The target is a SnoaL-like domain-containing protein from Euzebya.

Target sequence: MPDSPASEPRPTNPRATVEAYFAAVNARDFDALAALFAEDATFSPVGSRDRQGRADIAAYYPPLLAGFERGTDTPTRISVADRVVTVEIGFEGRTVGGADIAFDAVDVFDIDEDGHIARLSLWYDTRDVARQVRAANG

Starting minibinder: NKLIKELANEFFEFIINDDDDDDDEDSDMIIAFKPYLIKLLKKGDTKEAVKKAKKLRSKLKTSSSAYYFLSKIIKKLENQ

A model of the two together, with the target as the first chain:
């Protein structure tokens, strides 16, 4: 059997996993997104409950993203320290209710040795975003 | 159509500012209810929307943020 396991690449560095995360989020590829998390990962999104485990974490994204007719997370600064990746993000989008939304956020990823997200926290000003939505209701 | 947009934004605000105490299950039920409610309203089935919303509310803990949110939604629907 000539082909070796070494010919099947996997994410081996933390930055590659994080780049795949934003690609999956922006594509709304929820299966790809879920697969990036470790089975026992933890997730702490500001303004929402903490989540534990891949399935619980993956369930966060579809109802939130369904609230936008369009939306894009743009990483603006990526900092890597060992296996921790900190990302500054500019979000821009529009809710299905017609609110134009723009805000900055920070995501902090812990990437395990298998290249999966072991821990993720999301930080942004949820009151500012709510104010933008309320202003559109006007 | 204005009501549907208003309610969509209300649900969005609820999702991003979800209280994380003992009402996680109730909040999940609200989140799952949104597409069904919007579908009923697009058909013009406002009376059925109220009926279904009240039935869901009867399953929620009266102390939950989900209960108070859904009560606000029901009031908006009844005032149409």
């Amino acid at each position: 059997m000539p082909d070796s396991p070494a010919s099947e690449p996997r994410p081996t560095n933390p930055r590659a996993t994080v780049e795949a995360y934003f690609a999956a989020v922006n594509a709304r590829d929820f299966d790809a997104l879920a697969a990036l998390f470790a089975e026992d990962a933890t997730f702490s999104p500001v303004g929402s409950r903490d989540r534990q485990g891949r399935a619980d974490i993956a369930a966060y994204y579809p109802p939130l993203l369904a609230g936008f007719e369009r939306g894009t997370d743009t990483p603006t600064r990526i900092s890597v320290a060992d296996r921790v990746v900190t990302v500054e993000i500019g979000f821009e989008g529009r809710t299905v209710g017609g609110a134009d939304i723009a805000f900055d956020a920070v995501d902090v990823f812990d990437i395990d040795e298998d290249g999966h997200i072991a821990r993720l926290s999301l930080w942004y000003d949820t009151r500012d975003v709510a104010r933008q939505v309320r202003a559109a209701n006007g | 159509n204005k009501l549907i947009k208003e309610l969509a934004n209300e649900f969005f605000e609820f999702i991003i500012n979800d209280d994380d105490d003992d009402d996680d299950e109730d909040s999940d039920m609200i989140i799952a209810f949104k597409p069904y409610l919007i579908k009923l309203l697009k058909k013009g089935d406002t009376k059925e929307a109220v009926k279904k919303a009240k039935k869901l509310r009867s399953k929620l803990k009266t102390s939950s943020s989900a209960y108070y949110f859904l009560s606000k939604i029901i009031k908006k629907l009844e005032n149409q």

All structures here are computed, and each verdict rests on a predicted score for the interface, not on a measured affinity.

The first round makes Glu6Thr and Asn9Tyr in the binder's first helix and Asp24Glu in its second. Glu6 grazes the target's Asn137, Asn9 hydrogen-bonds to Thr95, Asn137 and the Gly97 backbone, and Asp24 rests on Arg49. The variant ranks far worse than the start, which remains the running best. The model cannot place it with confidence, perhaps because a bulky ring disrupts Asn9's hydrogen bonds.

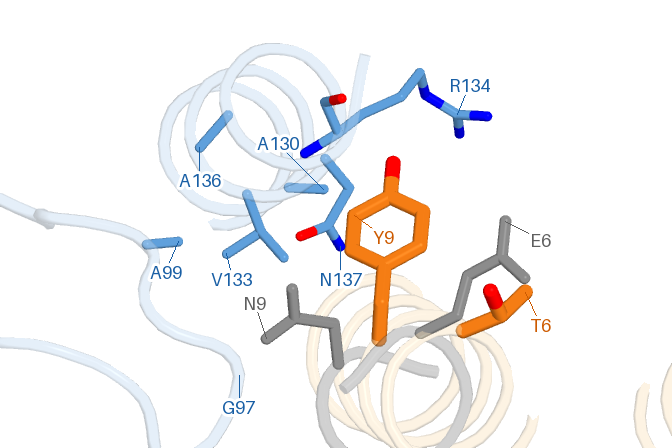
Asn9Tyr and Glu6Thr near the target's Gly97, Val133 and Asn137, with old side chains gray, new ones orange and target residues blue. Each close-up shows one of several predicted models, with close polar atoms joined by dashes; the text goes by what most predictions agree on, which may be fewer bonds.

Next come Glu6Lys, Ile15Leu and Asn17Val, all in the first helix. Glu6 brushes the target's Asn137, Ile15 lies against Leu64, and Asn17 hydrogen-bonds to Thr126. The combination is predicted to boost binding and becomes the running best. Lys6 gains a backbone hydrogen bond with Asn137, Leu15 keeps Leu64, and Val17 only skims Thr126. The closer fit at Asn137 may help, though no change is tested alone.

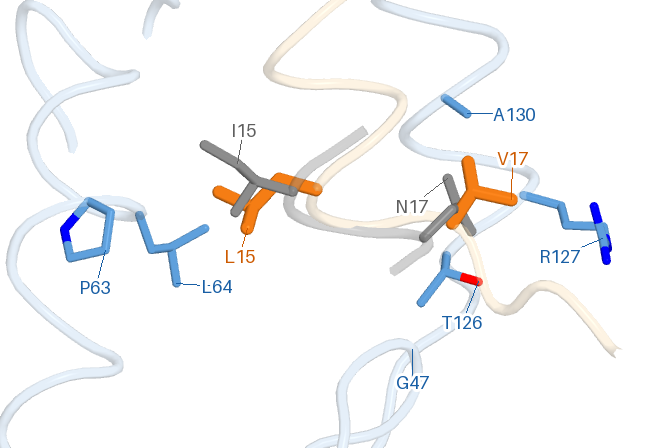
Ile15Leu and Asn17Val beside the target's Pro63, Leu64 and Thr126.

Round three tries Lys5Arg, Glu10Ala and Glu13Lys. Along the first helix, Lys5 leans on the target's Gly97, Glu10 grazes Asn137, and Glu13 contacts Ala130 and forms a salt bridge with Arg134. By the model, this design is far less likely to bind. No reliable pose emerges, possibly because Lys13 puts a positive charge beside Arg134.

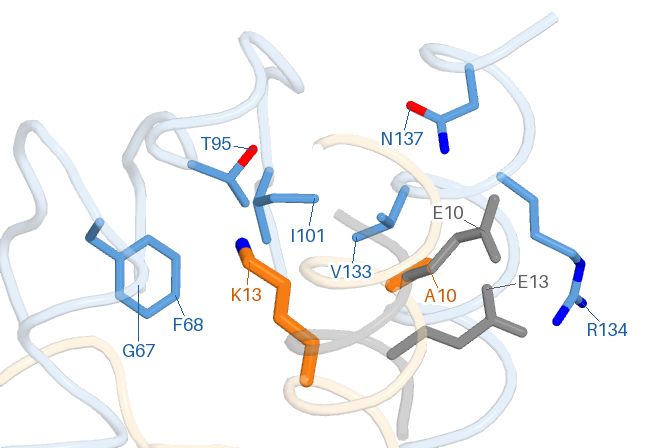
Glu13Lys and Glu10Ala, overlaid on the earlier pose, with the target's Val133, Arg134 and Asn137.

Phe12Trp, Ile16Val and Asp28Pro follow. Phe12 nestles among the target's Phe68, Thr95 and Val133, Ile16 meets Val129, and Asp28, in the second helix, pairs with Arg49. The variant underperforms badly in silico, and its placement is uncertain. Tryptophan may be too large, valine too short, or proline too disruptive to the helix.

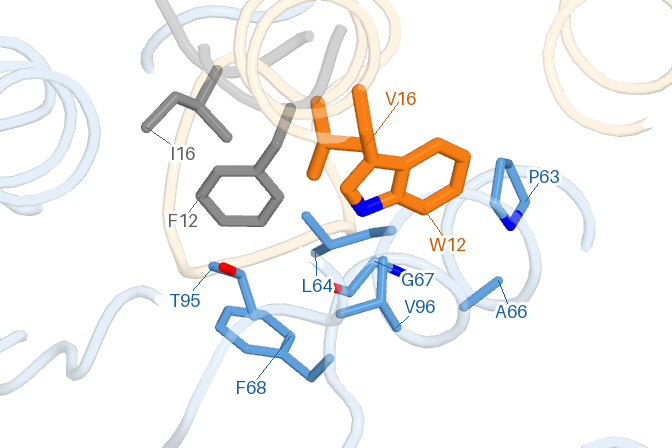
Phe12Trp and Ile16Val, overlaid on the earlier pose, with the target's Leu64, Phe68 and Thr95.

Round five combines Lys5Arg, Lys6Asp and Glu13Asp, replacing residues that touch the target's Gly97, Asn137 and Arg134, respectively. A much weaker binder is expected, again without a trustworthy pose. Aspartate keeps the charge at 13 but may lack the reach to cover Ala130. Arg5, shared with round three, is also a suspect.

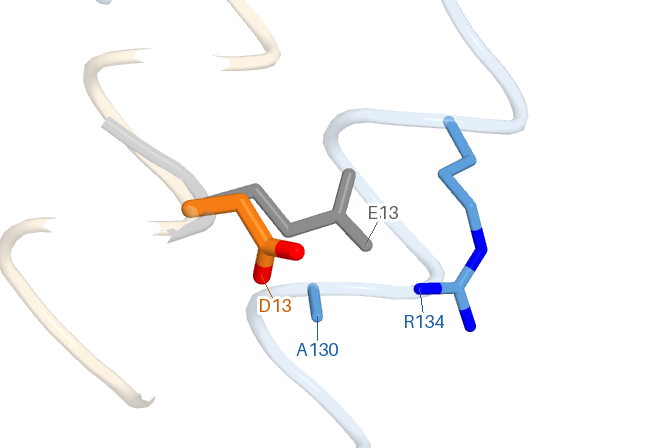
Glu13Asp with the target's Ala130 and Arg134.

Now consider Lys6Tyr, Val17Asp and Asp24Glu. Lys6 holds the target's Asn137, Val17 skims Thr126, and Asp24 rests on Arg49. The ranking is about level, so the running best stands. Tyr6 keeps the backbone hydrogen bond, Asp17 bonds to Thr126, and Glu24 adds a salt bridge with Arg49. These polar gains may merely repay the cost of shedding water.

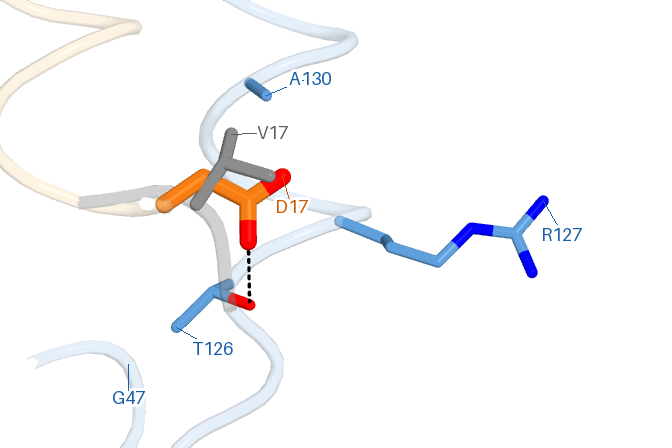
Val17Asp near the target's Gly47, Thr126 and Arg127.

Round seven makes Lys5His, Ala8Tyr and Asp28Glu. Lys5 and, more faintly, Ala8 meet the target's loop around Gly97, while Asp28 pairs with Arg49. Together they are predicted to diminish binding sharply. The binder adopts a different pose, with His5 and Tyr8 making no lasting contact and Glu28 lying on the target's Ala59, Pro62 and Pro63. Tyrosine may crowd the loop.

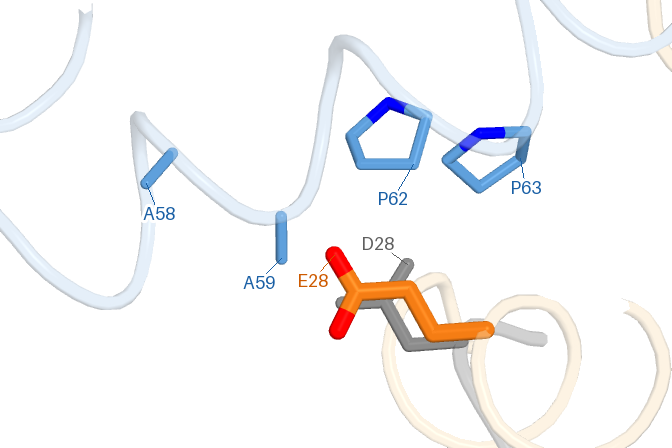
Asp28Glu by the target's Ala59, Pro62 and Pro63, with the old binder overlaid on the new pose.

The next changes are Lys5Leu, Leu15Asn and Asp18Phe, at first-helix positions touching the target's Gly97, Leu64 and Gly47, respectively. This design ranks worse. Leu5 keeps its contact and Phe18 gains Ser48 and a backbone bond with Gly47, but Asn15 hardly reaches Leu64. A polar amide probably suits that greasy surface poorly.

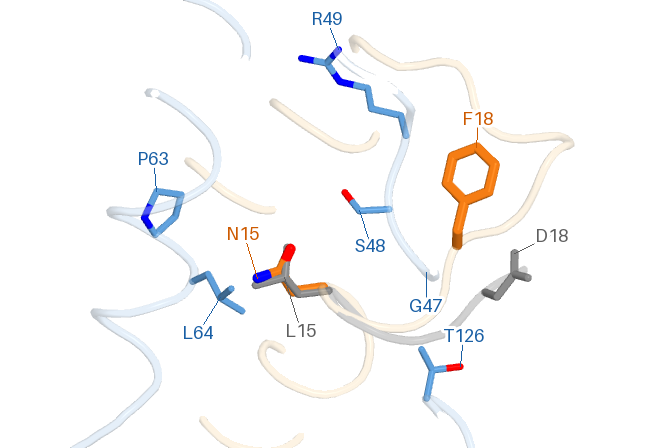
Asp18Phe and Leu15Asn with the target's Gly47, Ser48 and Leu64.

Round nine brings Glu13Leu, Val17Phe and Asp24Ala. Glu13 has its salt bridge with the target's Arg134, Val17 skims Thr126 and Ala130, and Asp24 rests on Arg49. The variant outperforms the running best in silico and replaces it. Leu13 covers Ala130, Val133 and Arg134, Phe17 settles on Thr126 and Ala130, and Ala24 stays against Arg49, which the binder's Asp18 now engages through both charge and backbone. Nonpolar cover on this target helix appears to be worth more than the lost salt bridge.

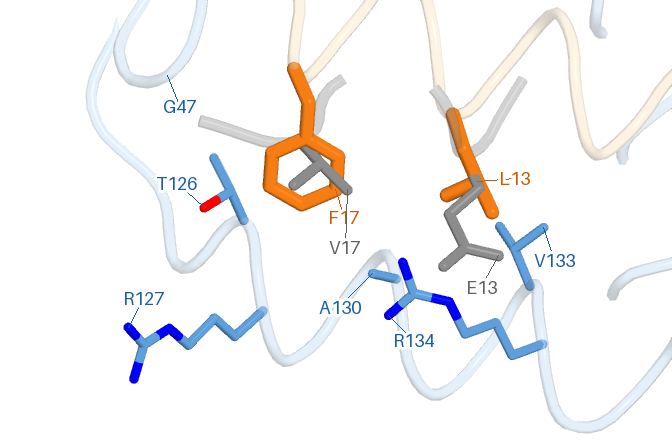
Glu13Leu and Val17Phe against the target's Thr126, Ala130, Val133 and Arg134.

Ala8Leu, Leu13Gln and Asp18Trp are tested next. Ala8 grazes the target's Val96 and Gly97, Leu13 covers the patch around Val133, and Asp18 bonds to Ser48 and Arg49. The model finds binding far less likely. Leu8 fits against its loop and Gln13 bonds to the Ala130 backbone, but Trp18 only brushes Gly47. Losing Asp18's bonds and Leu13's nonpolar surface plausibly outweighs those gains.

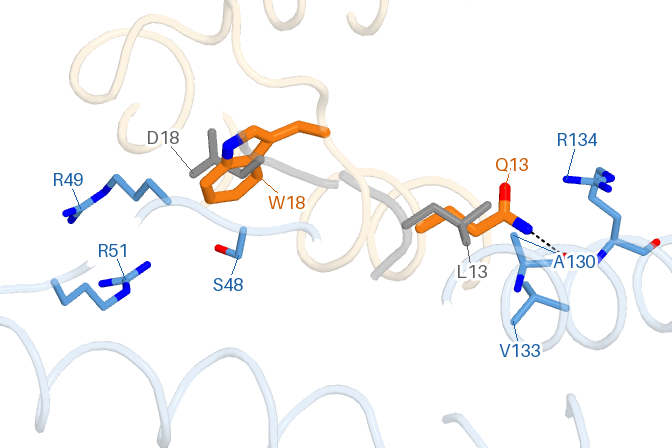
Leu13Gln and Asp18Trp with the target's Ser48, Arg49, Ala130 and Val133.

Round eleven makes Lys5Gln, Asp18Asn and Ala24Glu. Lys5 touches the target's Gly97, and both Asp18 and Ala24 meet Arg49. The result is expected to be a weaker binder. Gln5 keeps its contact and Glu24 forms a salt bridge with Arg49, but Asn18 holds only the Gly47 backbone, and the binder's Asp28 loses Arg49. Since asparagine is similar in shape to aspartate, the charge at 18 may matter.

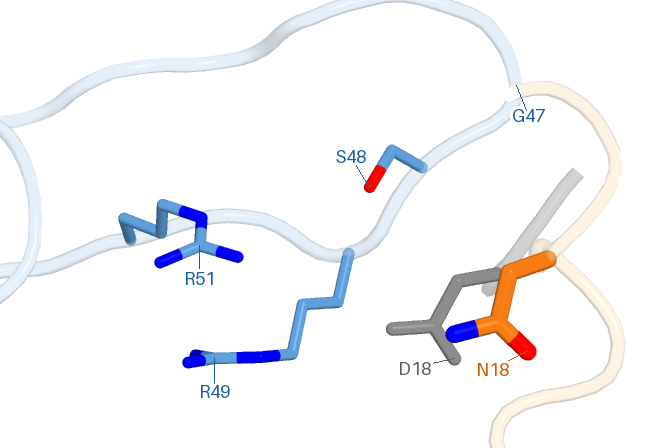
Asp18Asn beside the target's Gly47, Ser48 and Arg49.

Then come Ile16Asn, Asp18Tyr and Ala24Asn. Ile16 sits loosely near the target's Leu64, Tyr124 and Val129, while Asp18 and Ala24 engage Arg49. The design ranks much worse. Asn24 hydrogen-bonds to Arg49, but Asn16 and Tyr18 make only glancing contact, and the binder's Leu15 and Asp28 lose their partners. Likely causes are a polar group in a hydrophobic hollow and the missing acid at 18.

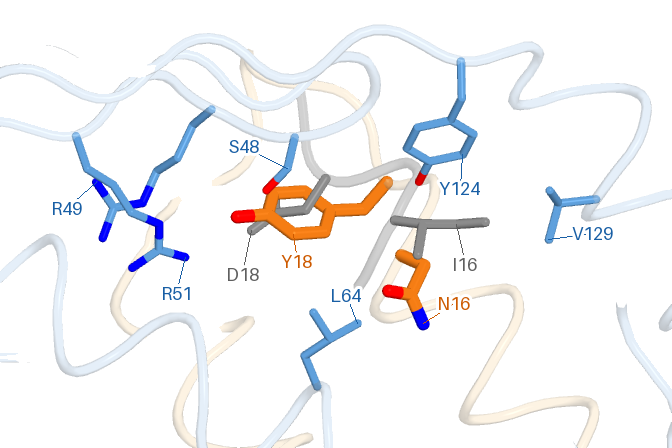
Asp18Tyr and Ile16Asn with the target's Arg49, Leu64, Tyr124 and Val129.

Round thirteen tries Ala8His, Phe17Val and, in the loop after the first helix, Asp20Arg. Ala8 grazes the target's Val96, Phe17 lies on Thr126 and Ala130, and Asp20 brushes Arg49. These changes are predicted to boost binding, and all enter the running best. His8 meets Val96, Val17 keeps Thr126, Arg20 rests on Gly47, and the binder's Asp19 takes over the backbone bond to Arg49 from Asp18. A better-seated loop may contribute, and the ring at 17 seems dispensable.

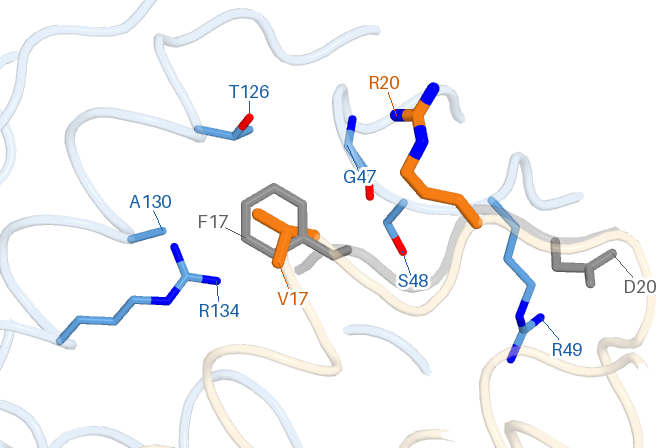
Phe17Val and Asp20Arg near the target's Gly47, Arg49 and Thr126.

Next are His8Leu, Glu10Trp and the second-helix change Ile31Met. His8 touches the target's Val96, Glu10 hydrogen-bonds to Asn137, and Ile31 rests on Pro63. In silico, the variant underperforms by a wide margin. Leu8 reaches Val96 and Gly97, but Trp10 loses the hydrogen bond and Met31 has no stable contact. The binder's Phe12 and Leu15 also slip from Leu64 and Pro63, suggesting a general loosening.

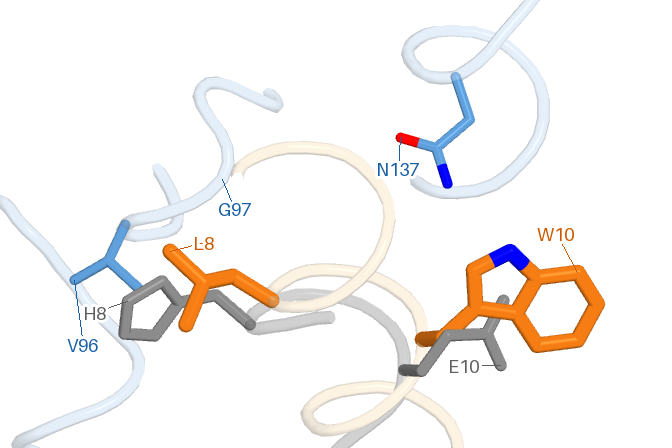
His8Leu and Glu10Trp with the target's Val96, Gly97 and Asn137.

Round fifteen makes Phe12Leu, Ile16Met and the loop change Asp19Asn. Phe12 spans the target's Leu64, Phe68, Thr95, Ile101 and Val133, Ile16 meets Val129, and Asp19 forms salt bridges with Arg49 and Arg51. A stronger binder is expected, and it becomes the running best. Leu12 sits on Gly67, Phe68 and Thr95, while Met16 extends to Leu64, Phe68, Phe103, Tyr124 and Val129. Asn19 trades the salt bridges for hydrogen bonds with Gly47, Ser48 and Arg49. The smaller leucine may leave room for flexible methionine to fill the hollow.

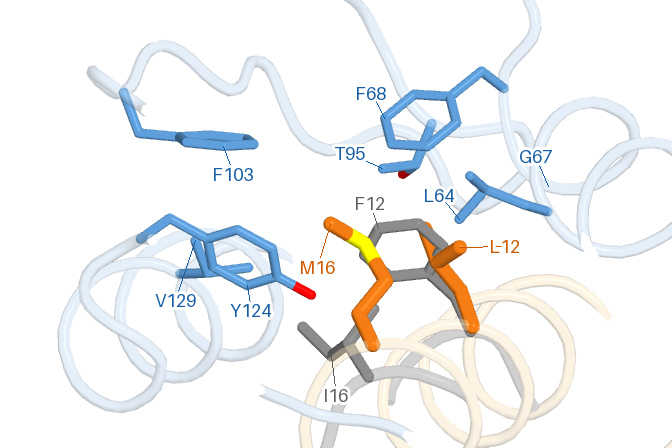
Ile16Met and Phe12Leu among the target's Leu64, Phe68, Phe103, Tyr124 and Val129.

Asp23Ser, Asp28Asn and Tyr68Arg follow. The loop residue Asp23 grazes the target's Arg49, Asp28 pairs with it, and the binder's Tyr68, in the fourth helix, has no regular contact. Predicted binding is essentially unchanged, and nothing is carried forward. Ser23 and Asn28 only brush Arg49, and Arg68 stays clear, so the salt bridge at 28 seems expendable here.

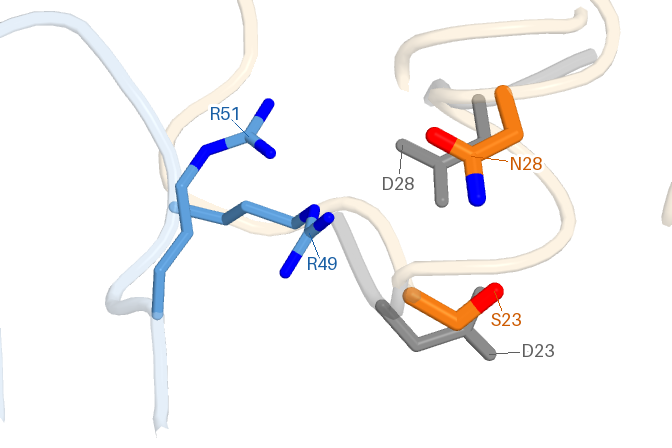
Asp28Asn and Asp23Ser near the target's Arg49 and Arg51.

Round seventeen combines Asn9Tyr, Leu12Met and Phe14Leu in the first helix. Asn9 bonds to the target's Thr95, Gly97 and Asn137, Leu12 sits by Phe68, and Phe14 skims Gly47. The variant ranks far worse. Met12 adds Val133 and Leu14 changes little, but Tyr9 hydrogen-bonds only to Thr95. Its broader packing apparently cannot replace what the small amide does.

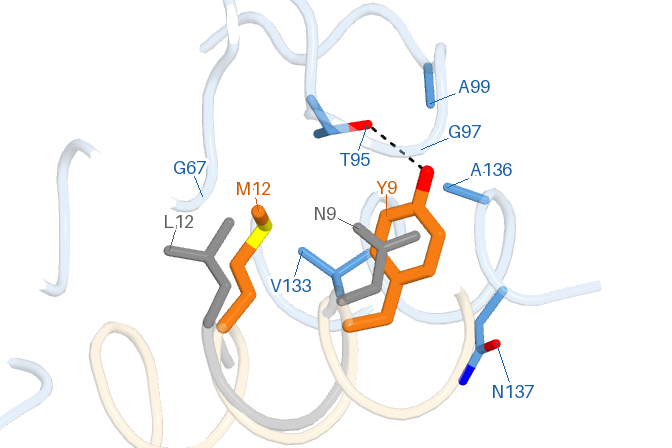
Asn9Tyr and Leu12Met with the target's Thr95, Gly97, Val133 and Asn137.

Now take Asn9Leu, Leu13Arg and Ala24Pro. Asn9 has the same partners, Leu13 covers the target's Val129, Ala130, Val133 and Arg134, and Ala24 touches Arg49. The trio is predicted to diminish binding greatly. Pro24 keeps its contact, but Leu9 makes no hydrogen bonds and Arg13 retains only Val133. Polarity is probably mismatched at both 9 and 13.

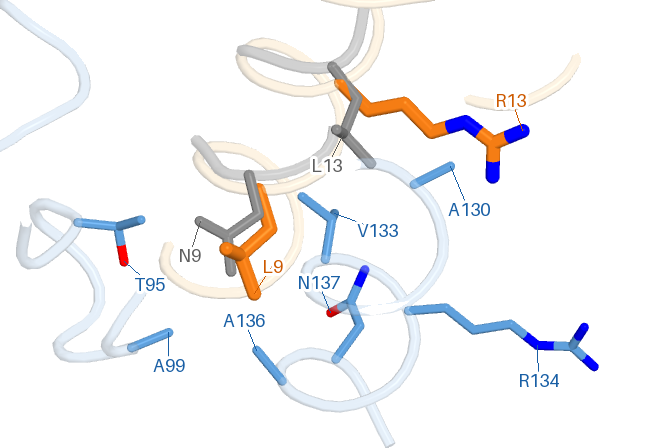
Asn9Leu and Leu13Arg with the target's Thr95, Val133, Arg134 and Asn137.

Round nineteen makes Asn9His, Leu12Ile and Asn19Leu. Asn9 bridges the target's Thr95, Gly97 and Asn137, Leu12 lies by Phe68, and Asn19 bonds along Gly47 to Arg49. By the model, this design is less likely to bind. Ile12 keeps leucine's contacts, but His9 loses the bond to Gly97, and Leu19 loses those to Ser48 and Arg49. The thinner hydrogen bonding is a likely cause.

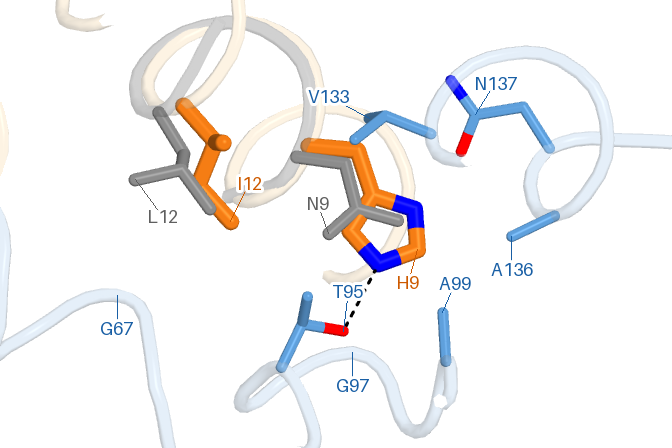
Asn9His and Leu12Ile with the target's Gly67, Thr95, Gly97 and Asn137.

The best design overall comes from round fifteen. It ranks far better than the start, has a confidently predicted interface, and carries Glu6Lys, Ala8His, Phe12Leu, Glu13Leu, Ile15Leu, Ile16Met, Asn17Val, Asp19Asn, Asp20Arg and Asp24Ala.

Its sequence: NKLIKKLHNEFLLFLMVDNRDDDAEDSDMIIAFKPYLIKLLKKGDTKEAVKKAKKLRSKLKTSSSAYYFLSKIIKKLENQ

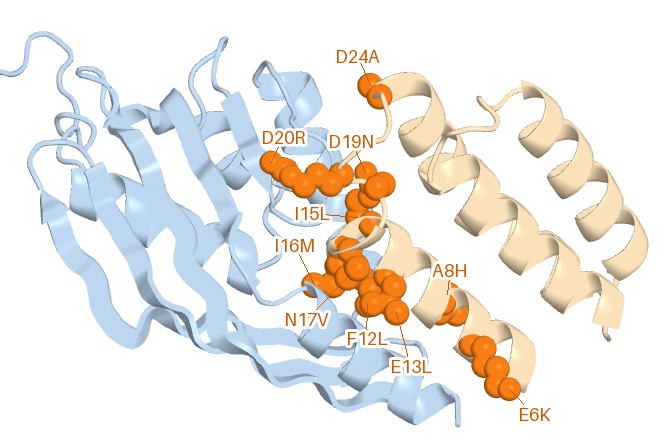
The final complex, with the target pale blue, the binder pale orange and side chains that differ from the start as orange spheres.

Because the changes came in groups, lessons about single positions remain inferences. The predictions favor a first helix with a nonpolar face: leucine at 12 by the target's Phe68, leucine at 13 over Ala130 and Val133, leucine at 15 on Leu64, and methionine at 16 reaching toward Phe103 and Tyr124. Around that face they favor polar anchors, with Asn9 bridging the target's Thr95, Gly97 and Asn137, Glu10 by Arg134 and Asn137, an acid at 18, and Asn19 and Arg20 along the target's loop from Pro45 to Asp50.

Positions 6, 17 and 24 appear more tolerant, and extra salt bridges to the target's Arg49 bring no dependable predicted gain. The model disfavors designs that replace Lys5 or Asn9, put a large aromatic at 18, or place polar side chains at 13, 15 or 16.